# Side-chain requirements of a minibinder against septicolysin

The site on septicolysin posed a problem of mixed chemistry: helical leucines and isoleucines lay among acidic and basic side chains. A binder had to cover the nonpolar surface without burying unpaired charges. All structures and binding outcomes here were computed rather than measured.

Target sequence: MKLAEALNLKKNLERDAGELKSLILKCCQAQTGENPPFDPNELFEQYEEIDKLITDITIKIQRTNNEIKFAYDDNKSNEEPLRSMTQAIADIDDLERQINVTDDIIHNGIITKSYSTKKIADVSHVDVVAYDKTRKKMNERLDKLKLRIQSANWEFDLID

Starting 70-residue minibinder: MRRELFSVIKEALNSDDTDGAQRAIRRFARRVRAARRQGGDDDDDDDDVEYLDLLIEFLESLLERRRRRQ

Predicted starting complex, target first:
Amino acid sequence: MKLAEALNLKKNLERDAGELKSLILKCCQAQTGENPPFDPNELFEQYEEIDKLITDITIKIQRTNNEIKFAYDDNKSNEEPLRSMTQAIADIDDLERQINVTDDIIHNGIITKSYSTKKIADVSHVDVVAYDKTRKKMNERLDKLKLRIQSANWEFDLID
Amino acid sequence: MRRELFSVIKEALNSDDTDGAQRAIRRFARRVRAARRQGGDDDDDDDDVEYLDLLIEFLESLLERRRRRQ
């Protein structure tokens, strides 16, 4: 199966585990002399079985993410370094963190003039226009890398 | 079908009889295909069939791995 298919299977297994949990909790009590629609102990055995499948597929996905390598730019695959999916996901997280800081810098470079209500000479210590250009470039890199990861998920098989 | 699904998962994970587990998976796969032919116009069934096909493939892979350890 493709890595993308394994990720979808995992998502569906996690959904089923969540539905089992909800149903177990609803079936823990019943009126005296009545049975719940399902035996909560049997449902918990089913939950344990689904959890074992989630654990197994998670390990295989993580192995696959570490072992597969691809170029971030498909058009320059001959010239670009090959990086693991694990590295790609980490770079997504890094870009998202940097974009967050850059957004906050821009916001405080415009809005942090509350002290300036009395001081006309207050000066921003940040070039908001330069930071906005940097933020736009980071967002472009983020969007391209997200699309590349989606394509890579379909290019590689899940490693047993 | 849901009760059979969990029986098949239990056999794939735990049964010492891997040939019996394989027969149970194949039987379940036939029922999934039969249900698809009868109810193929239901939109909810399309998503469930894709999920069950992937799950069957995954269970067969698990069982194949267990056979290699024997």
């Amino acid at each position: 199966m493709k890595l993308a298919e394994a990720l979808n299977l995992k998502k569906n297994l996690e959904r089923d585990a969540g539905e089992l949990k909800s149903l177990i909790l609803k079936c823990c009590q019943a009126q005296t002399g009545e049975n719940p629609p399902f035996d909560p102990n049997e449902l918990f055995e089913q939950y344990e079985e689904i959890d074992k499948l989630i654990t197994d597929i998670t390990i295989k996905i993580q192995r696959t993410n570490n072992e597969i390598k691809f170029a971030y730019d498909d058009n320059k695959s001959n010239e670009e370094p090959l990086r693991s999916m694990t590295q790609a996901i980490a770079d997504i997280d890094d870009l998202e963190r940097q974009i967050n800081v850059t957004d906050d810098i821009i916001h405080n470079g415009i809005i942090t003039k509350s002290y300036s209500t009395k001081k006309i000479a207050d000066v921003s210590h940040v070039d908001v226009v330069a930071y906005d250009k940097t933020r736009k470039k980071m967002n472009e890199r983020l969007d391209k890398l997200k699309l590349r990861i989606q394509s890579a998920n379909w290019e590689f098989d899940l490693i047993d | 079908m849901r009760r059979e699904l969990f029986s098949v998962i239990k056999e794939a994970l735990n049964s010492d009889d891997t040939d019996g587990a394989q027969r149970a998976i194949r039987r379940f796969a036939r029922r999934v295909r039969a249900a698809r032919r009868q109810g193929g116009d239901d939109d909810d069934d399309d998503d469930d069939v894709e999920y069950l096909d992937l799950l069957i493939e995954f269970l067969e892979s698990l069982l194949e791995r267990r056979r290699r350890r024997q």

Each mutant was made from, and compared with, the best design so far, called the parent sequence. All mutations were in the binder.

## F6Y, E57I, S61Y

F6, on helix 1, lay against target L20, Q46 and I50. On helix 3, E57 hydrogen-bonded to the target M1 backbone and S61 to target D160. The predicted effect of these mutations was an impairment. Y6 added a hydrogen bond to target D16, but I57 and Y61 offered only packing, so the lost bonds may have outweighed the new one.

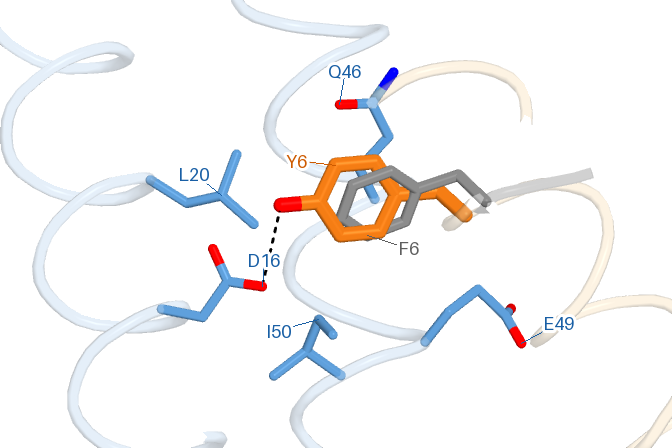
F6Y near target D16, L20, Q46 and I50, with the old side chain gray, the new one orange and target residues blue. Throughout, dashed lines are the polar contacts of just the one model drawn; the text follows the consensus of the predictions, so the two can differ.

## F6E, L54V, L59V

F6 covered target L20 and I50, while on helix 3, L54 met target M1, E5 and L9, and L59 met target L53. With these mutations, the modelled hold loosened greatly. No reliable pose emerged, perhaps because an added charge and shorter side chains suited the nonpolar surface poorly.

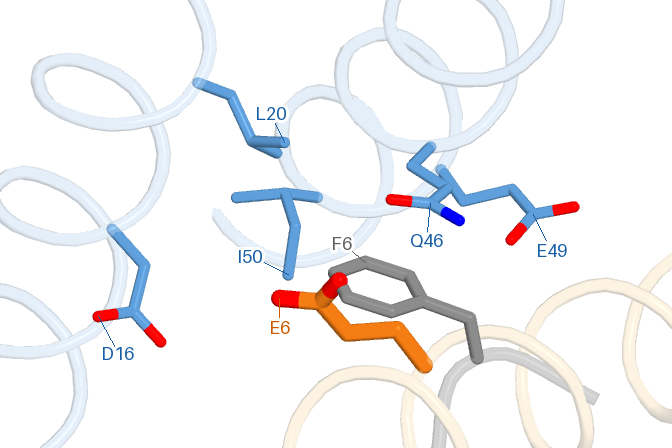
F6E beside target L20, Q46, E49 and I50.

## F6K, L13K, L62Q

Alongside F6 and its nonpolar contacts, binder L13 rested on target E49, K52 and L53, and L62 grazed target L53, D56 and K60. The mutations sharply reduced predicted binding. The binder could not be placed with confidence, suggesting that nearby acids did not compensate for the lost hydrophobic side chains.

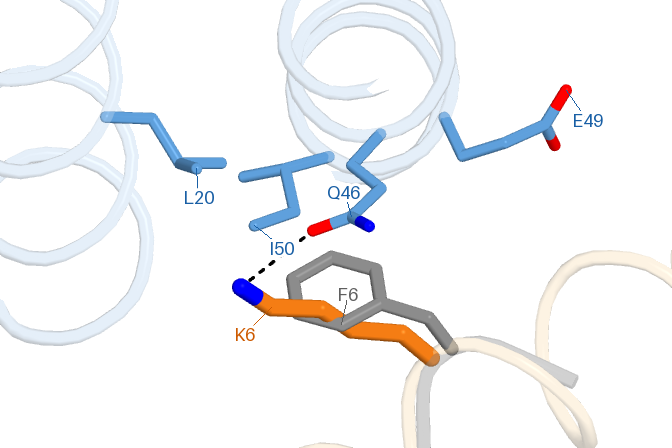
F6K beside target L20, Q46, E49 and I50.

## Y51R, L55N, F58M

All three original helix 3 residues touched target L9. Y51 also hydrogen-bonded to target D16, and F58 reached target L53, D56 and I57. In predicted binding, the mutant was far inferior to the parent sequence. Its pose was uncertain, plausibly because much of the hydrophobic face was gone.

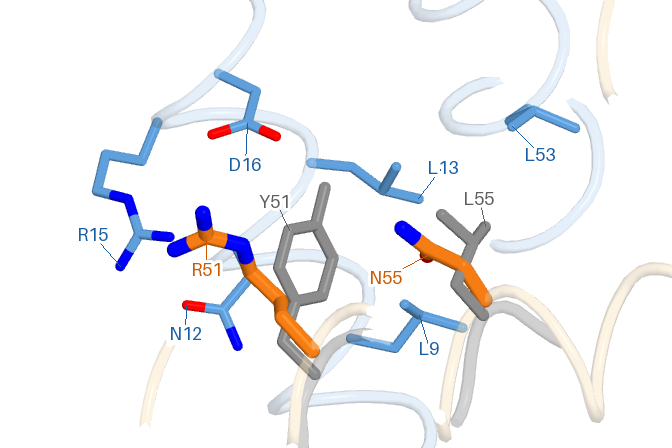
Y51R and L55N near target L9, N12, L13 and D16.

## F6M, N14H, D48E

F6 contacted target L20, Q46 and I50, N14 brushed target K52, and D48 had no stable partner. Predicted affinity rose, and the mutant became the parent sequence.

M6 lay against target Q46, E49 and I50, H14 hydrogen-bonded to target E49 and leaned on K52, and E48 formed a salt bridge with target R15. Longer side chains at 14 and 48 may have brought these polar partners within reach, although no mutation was tested alone.

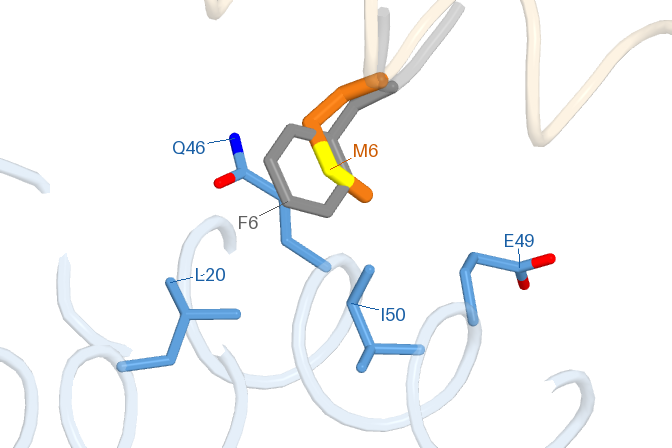
F6M among target L20, Q46, E49 and I50.

## L54K, F58Y, R65Y

L54 touched target M1, E5 and L9, F58 spanned target L9, L53 and I57, and R65 formed salt bridges with target D56 and D160. Given these mutations, expected binding was about unaltered, and the parent sequence was retained. K54 paired with target E5, and Y58 hydrogen-bonded to target D56, K60 and the I57 backbone, while Y65 disengaged. Gains and losses may have cancelled.

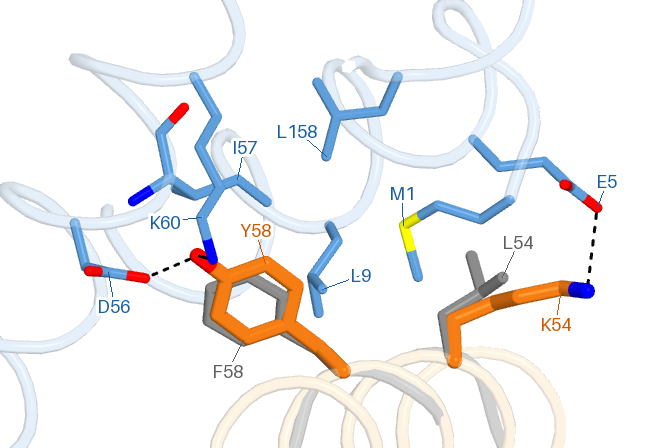
F58Y and L54K near target E5, L9, D56, I57 and K60.

## L54K, L55Y, E57A

L54 and L55 covered target L9, and E57 bonded to the target M1 backbone. A severe impairment was predicted, with no dependable pose. Since L54K had been tolerated in the previous mutant, crowding by Y55 or loss of the E57 bond seemed likelier causes.

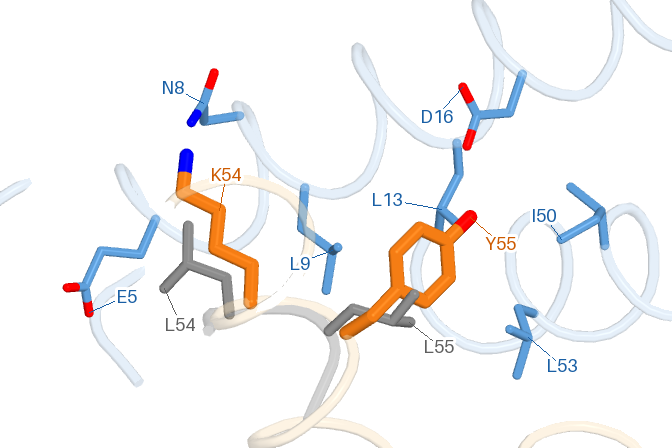
L55Y and L54K near target E5, L9, L13 and L53.

## I9Y, E57K, F58V

I9, on helix 1, shared target L53 with F58, while E57 held target M1. With these mutations, the computed grip loosened drastically and the pose was unresolved. Enlarging one nonpolar residue while shrinking the other may have spoiled the fit around target L53.

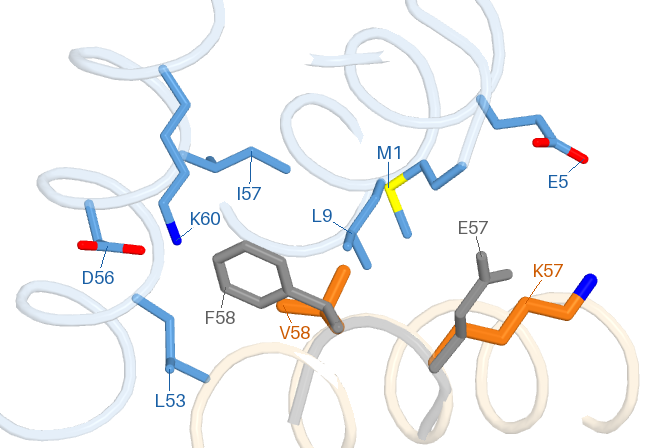
F58V and E57K near target M1, L9, L53 and I57.

## I9M, L55V, F58S

I9 touched target L53, L55 touched target L9, and F58 touched both. The mutations greatly reduced predicted binding and left no trustworthy complex. The smaller valine and serine probably could not cover these target leucines.

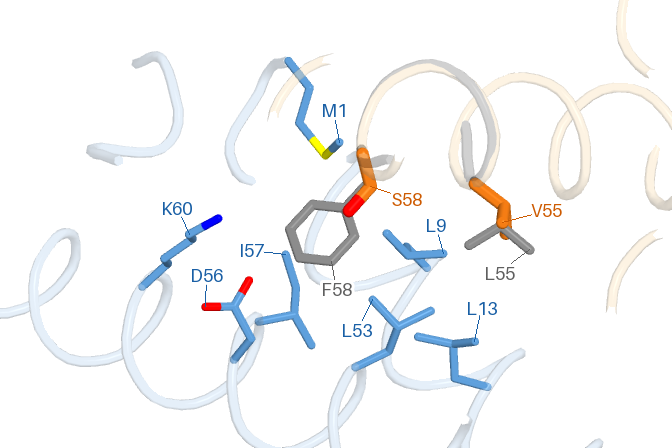
F58S and L55V near target L9, L53 and I57.

## H14Y, E57I, L59Y

H14 bonded to target E49, E57 bonded to target M1, and L59 sat against target L53. The mutant was predicted to bind far less well than the parent sequence. Without a reliable pose, lost hydrogen bonds could not be distinguished from crowding by the tyrosines.

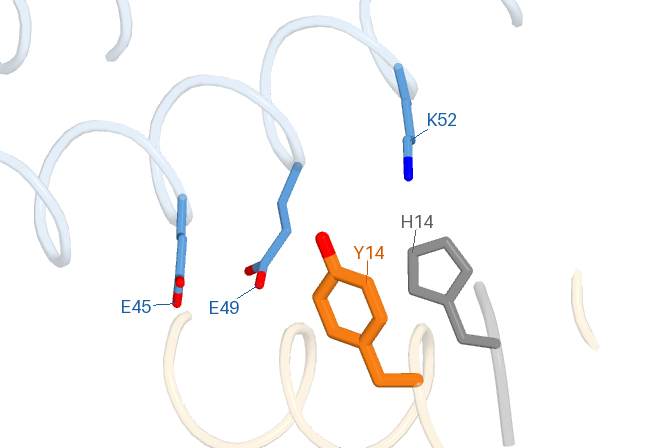
H14Y beside target E45, E49 and K52.

## L13K, H14R, F58I

Binder L13 and H14 adjoined target K52, and F58 lay across target L9, L53 and I57. Predicted affinity fell steeply, and placement was uncertain. A branched isoleucine may have replaced the ring poorly, and K13 may have been repelled by target K52.

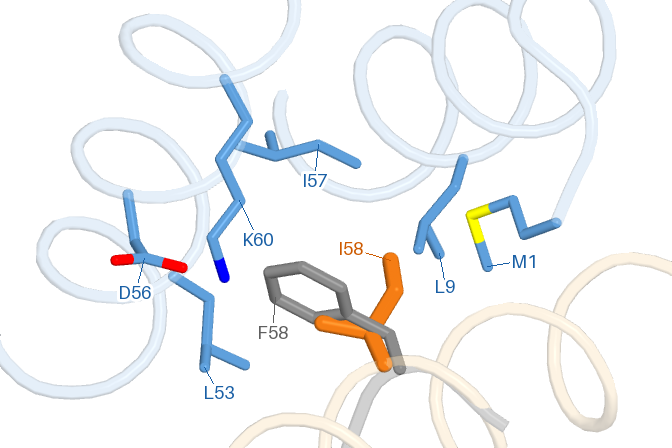
F58I among target L9, L53, D56 and I57.

## L13N, H14R, L54A

Binder L13 contacted target K52 and L53, H14 bonded to target E49, and L54 met target M1, E5 and L9. Expected binding was essentially unchanged, so the parent sequence stayed. R14 lost steady contact, but N13 took over hydrogen bonding to target E49, possibly compensating. A54 still reached target L9, suggesting that little bulk was needed there.

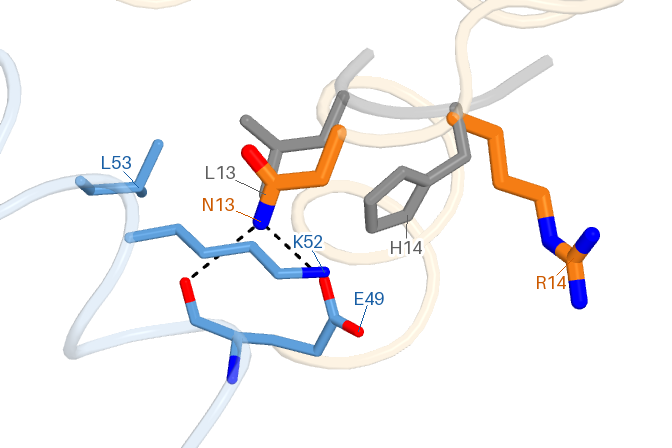
L13N and H14R beside target E49, K52 and L53.

## R26D, D53E, R65E

R26, on helix 2, and D53, on helix 3, made no lasting target contact. R65 paired with target D56 and D160 but lay near the positive K60. The prediction was an improvement, and all three mutations were carried forward.

E65 formed a salt bridge with target K60, which F58 now also touched, while D26 and E53 stayed off the interface. Turning repulsion from K60 into attraction plausibly helped, though E65 gave up the earlier bridges and sat near the negative target D160.

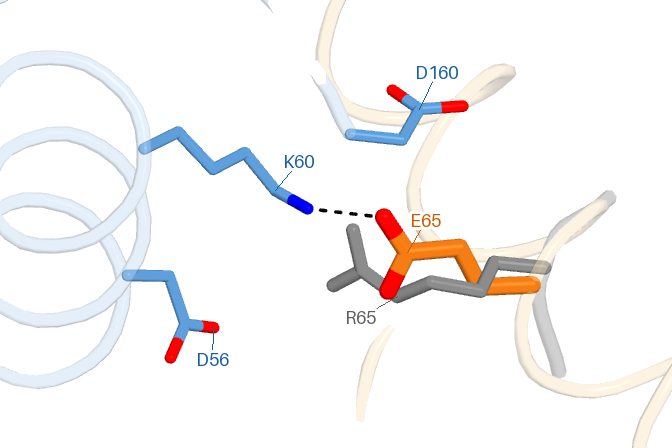
R65E near target D56, K60 and D160.

## V8A, K10R, E64R

K10 rested against target E49, whereas V8 and E64 had no regular target partners. With these mutations, the modelled hold tightened, making this the parent sequence. R10 kept the same partner, and A8 and R64 found none. Elsewhere, binder R2 gained a hydrogen bond to target Q46 and I9 reached target E49, but M6 left target I50. These mixed shifts did not clearly explain the gain.

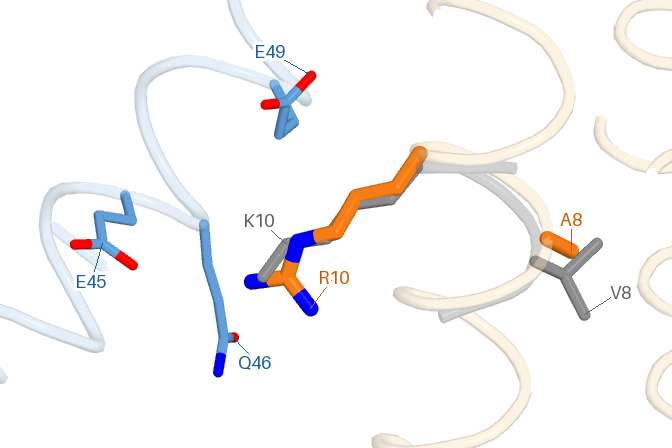
K10R and V8A with target E45, Q46 and E49.

## I9L, Y51L, E65Y

I9 touched target E49 and L53, and E65 paired with target K60. Y51 covered target L9, N12 and L13 while bonding to D16. The mutations markedly reduced predicted binding. Binder L9 and Y65 only skimmed the target, L51 retained just target N12, and the salt bridges from binder R2 to target D16 and from E48 to target R15 vanished. The damage was probably cumulative.

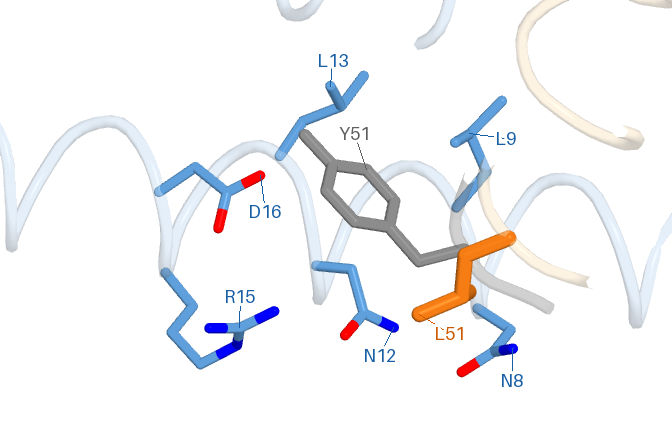
Y51L near target L9, N12, L13 and D16.

## E50R, Y51L, E57K

E50 grazed target N8, Y51 bonded to target D16, and E57 bonded to target M1. In computed binding, the mutant was inferior to the parent sequence. R50 gained a salt bridge with target E5, but L51 touched only target N12, K57 scarcely reached target M1, and E48 lost target R15. The new ion pair apparently could not offset these losses.

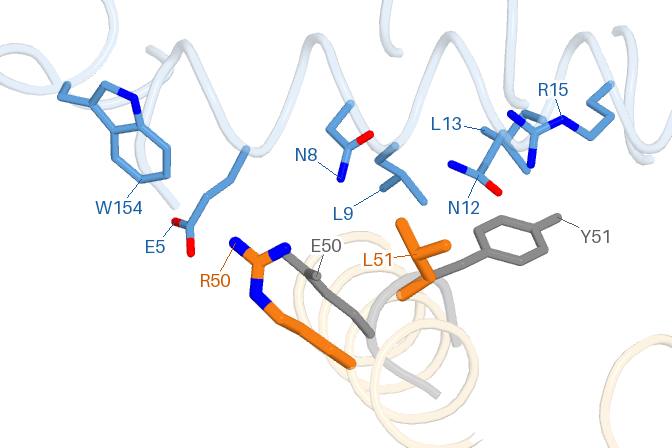
Y51L and E50R near target E5, N8, L9 and N12.

## R2Y, L13H, Y51N

R2 and Y51 both engaged target D16, and binder L13 lay on target K52 and L53. Predicted affinity showed a large loss. H13 added hydrogen bonds to target E49 and D56, and Y2 kept one to target Q46, but N51 bonded only to target N12. Both links to target D16 and the bridge to target R15 disappeared, consistent with the Y51 ring helping to seat this end of helix 3.

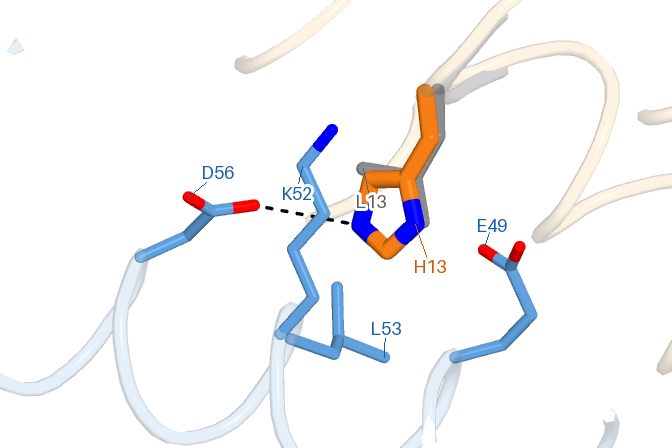
L13H among target E49, K52, L53 and D56.

## M6L, E50R, F58L

M6 touched target Q46 and E49, E50 brushed target N8, and F58 contacted target L9, L53, D56, I57 and K60. Given these mutations, expected binding was diminished. R50 again paired with target E5, but L6 lost target E49 and L58 lost target D56. The R2 salt bridge and H14 hydrogen bond also broke, suggesting that altered packing had shifted helix 1.

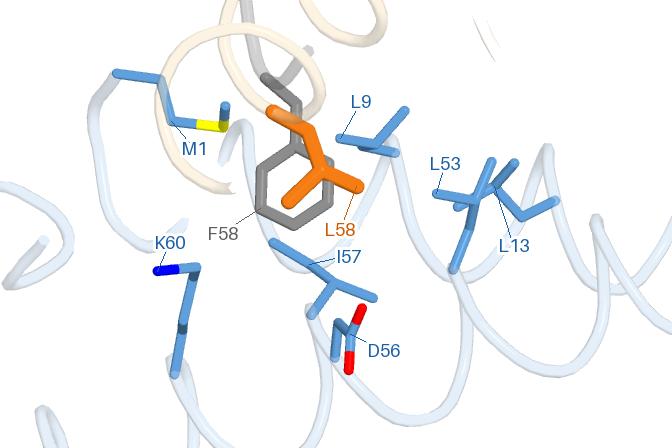
F58L among target L9, L53, D56, I57 and K60.

## H14K, Q38A, F58L

H14 engaged target E49 and K52, Q38 on helix 2 had no stable target contact, and F58 spanned target L9 and L53. The mutations strongly reduced predicted binding. K14 and R10 formed salt bridges with target E49, yet L58 again lost target D56 and R2 lost target D16. The shared F58L was a plausible contributor, but the contacts did not explain the size of the drop.

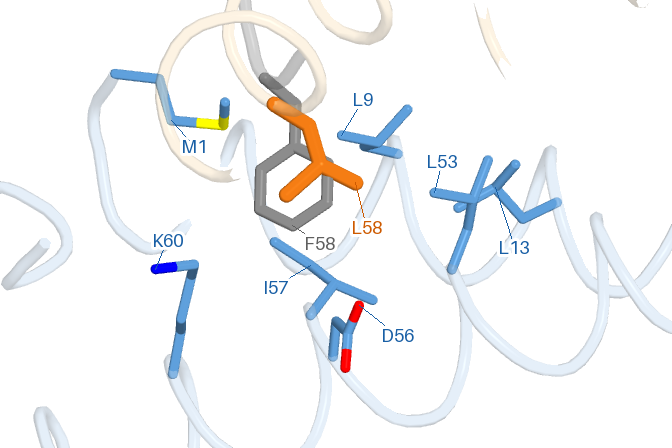
F58L with target M1, L9, L53, D56 and I57.

## The resulting design

The best design carried F6M, V8A, K10R, N14H, R26D, D48E, D53E, E64R and R65E. It had a confidently modelled interface and was predicted to bind far better than the starting minibinder.

Its sequence: MRRELMSAIREALHSDDTDGAQRAIDRFARRVRAARRQGGDDDDDDDEVEYLELLIEFLESLLRERRRRQ

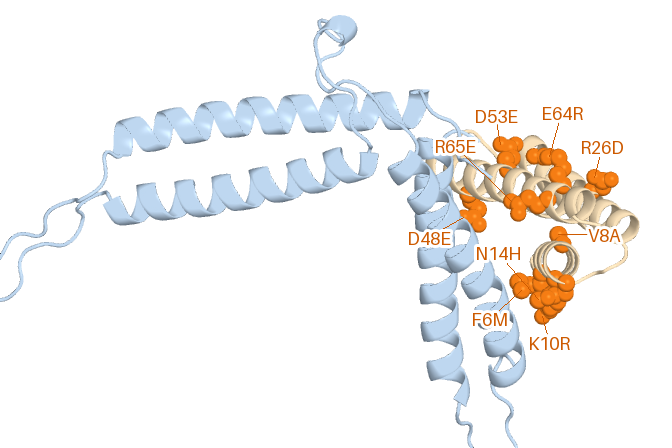
The whole complex, with the target pale blue, the binder pale orange and side chains that differ from the start as orange spheres.

## What the predictions favored

Because mutations came in groups, preferences at single positions remained inferences. The predictions favored a nonpolar center over target L9 and L53, built from binder I9, L55, F58 and L59. Position 58 appeared to need an aromatic ring, since tyrosine was the only replacement found in a mutant that held level. Beside this center, Y51 combined ring packing with a hydrogen bond to target D16, and E57 bonded to the target M1 backbone. Every mutant that altered position 9, 51, 55, 57 or 59 fared worse.

Around the rim, the predictions favored complementary polar groups: binder R2 for target D16, H14 for target E49, E48 for target R15, E65 for target K60 and R68 for target D160. Methionine suited position 6. Positions 13 and 54 were more forgiving in some combinations, accepting asparagine at 13 and alanine or lysine at 54.

The changes to avoid were removing the rings at 51 and 58, resizing the central aliphatic residues, and placing a charge at 6. New salt bridges at the rim did not rescue predicted binding in mutants that had lost either ring.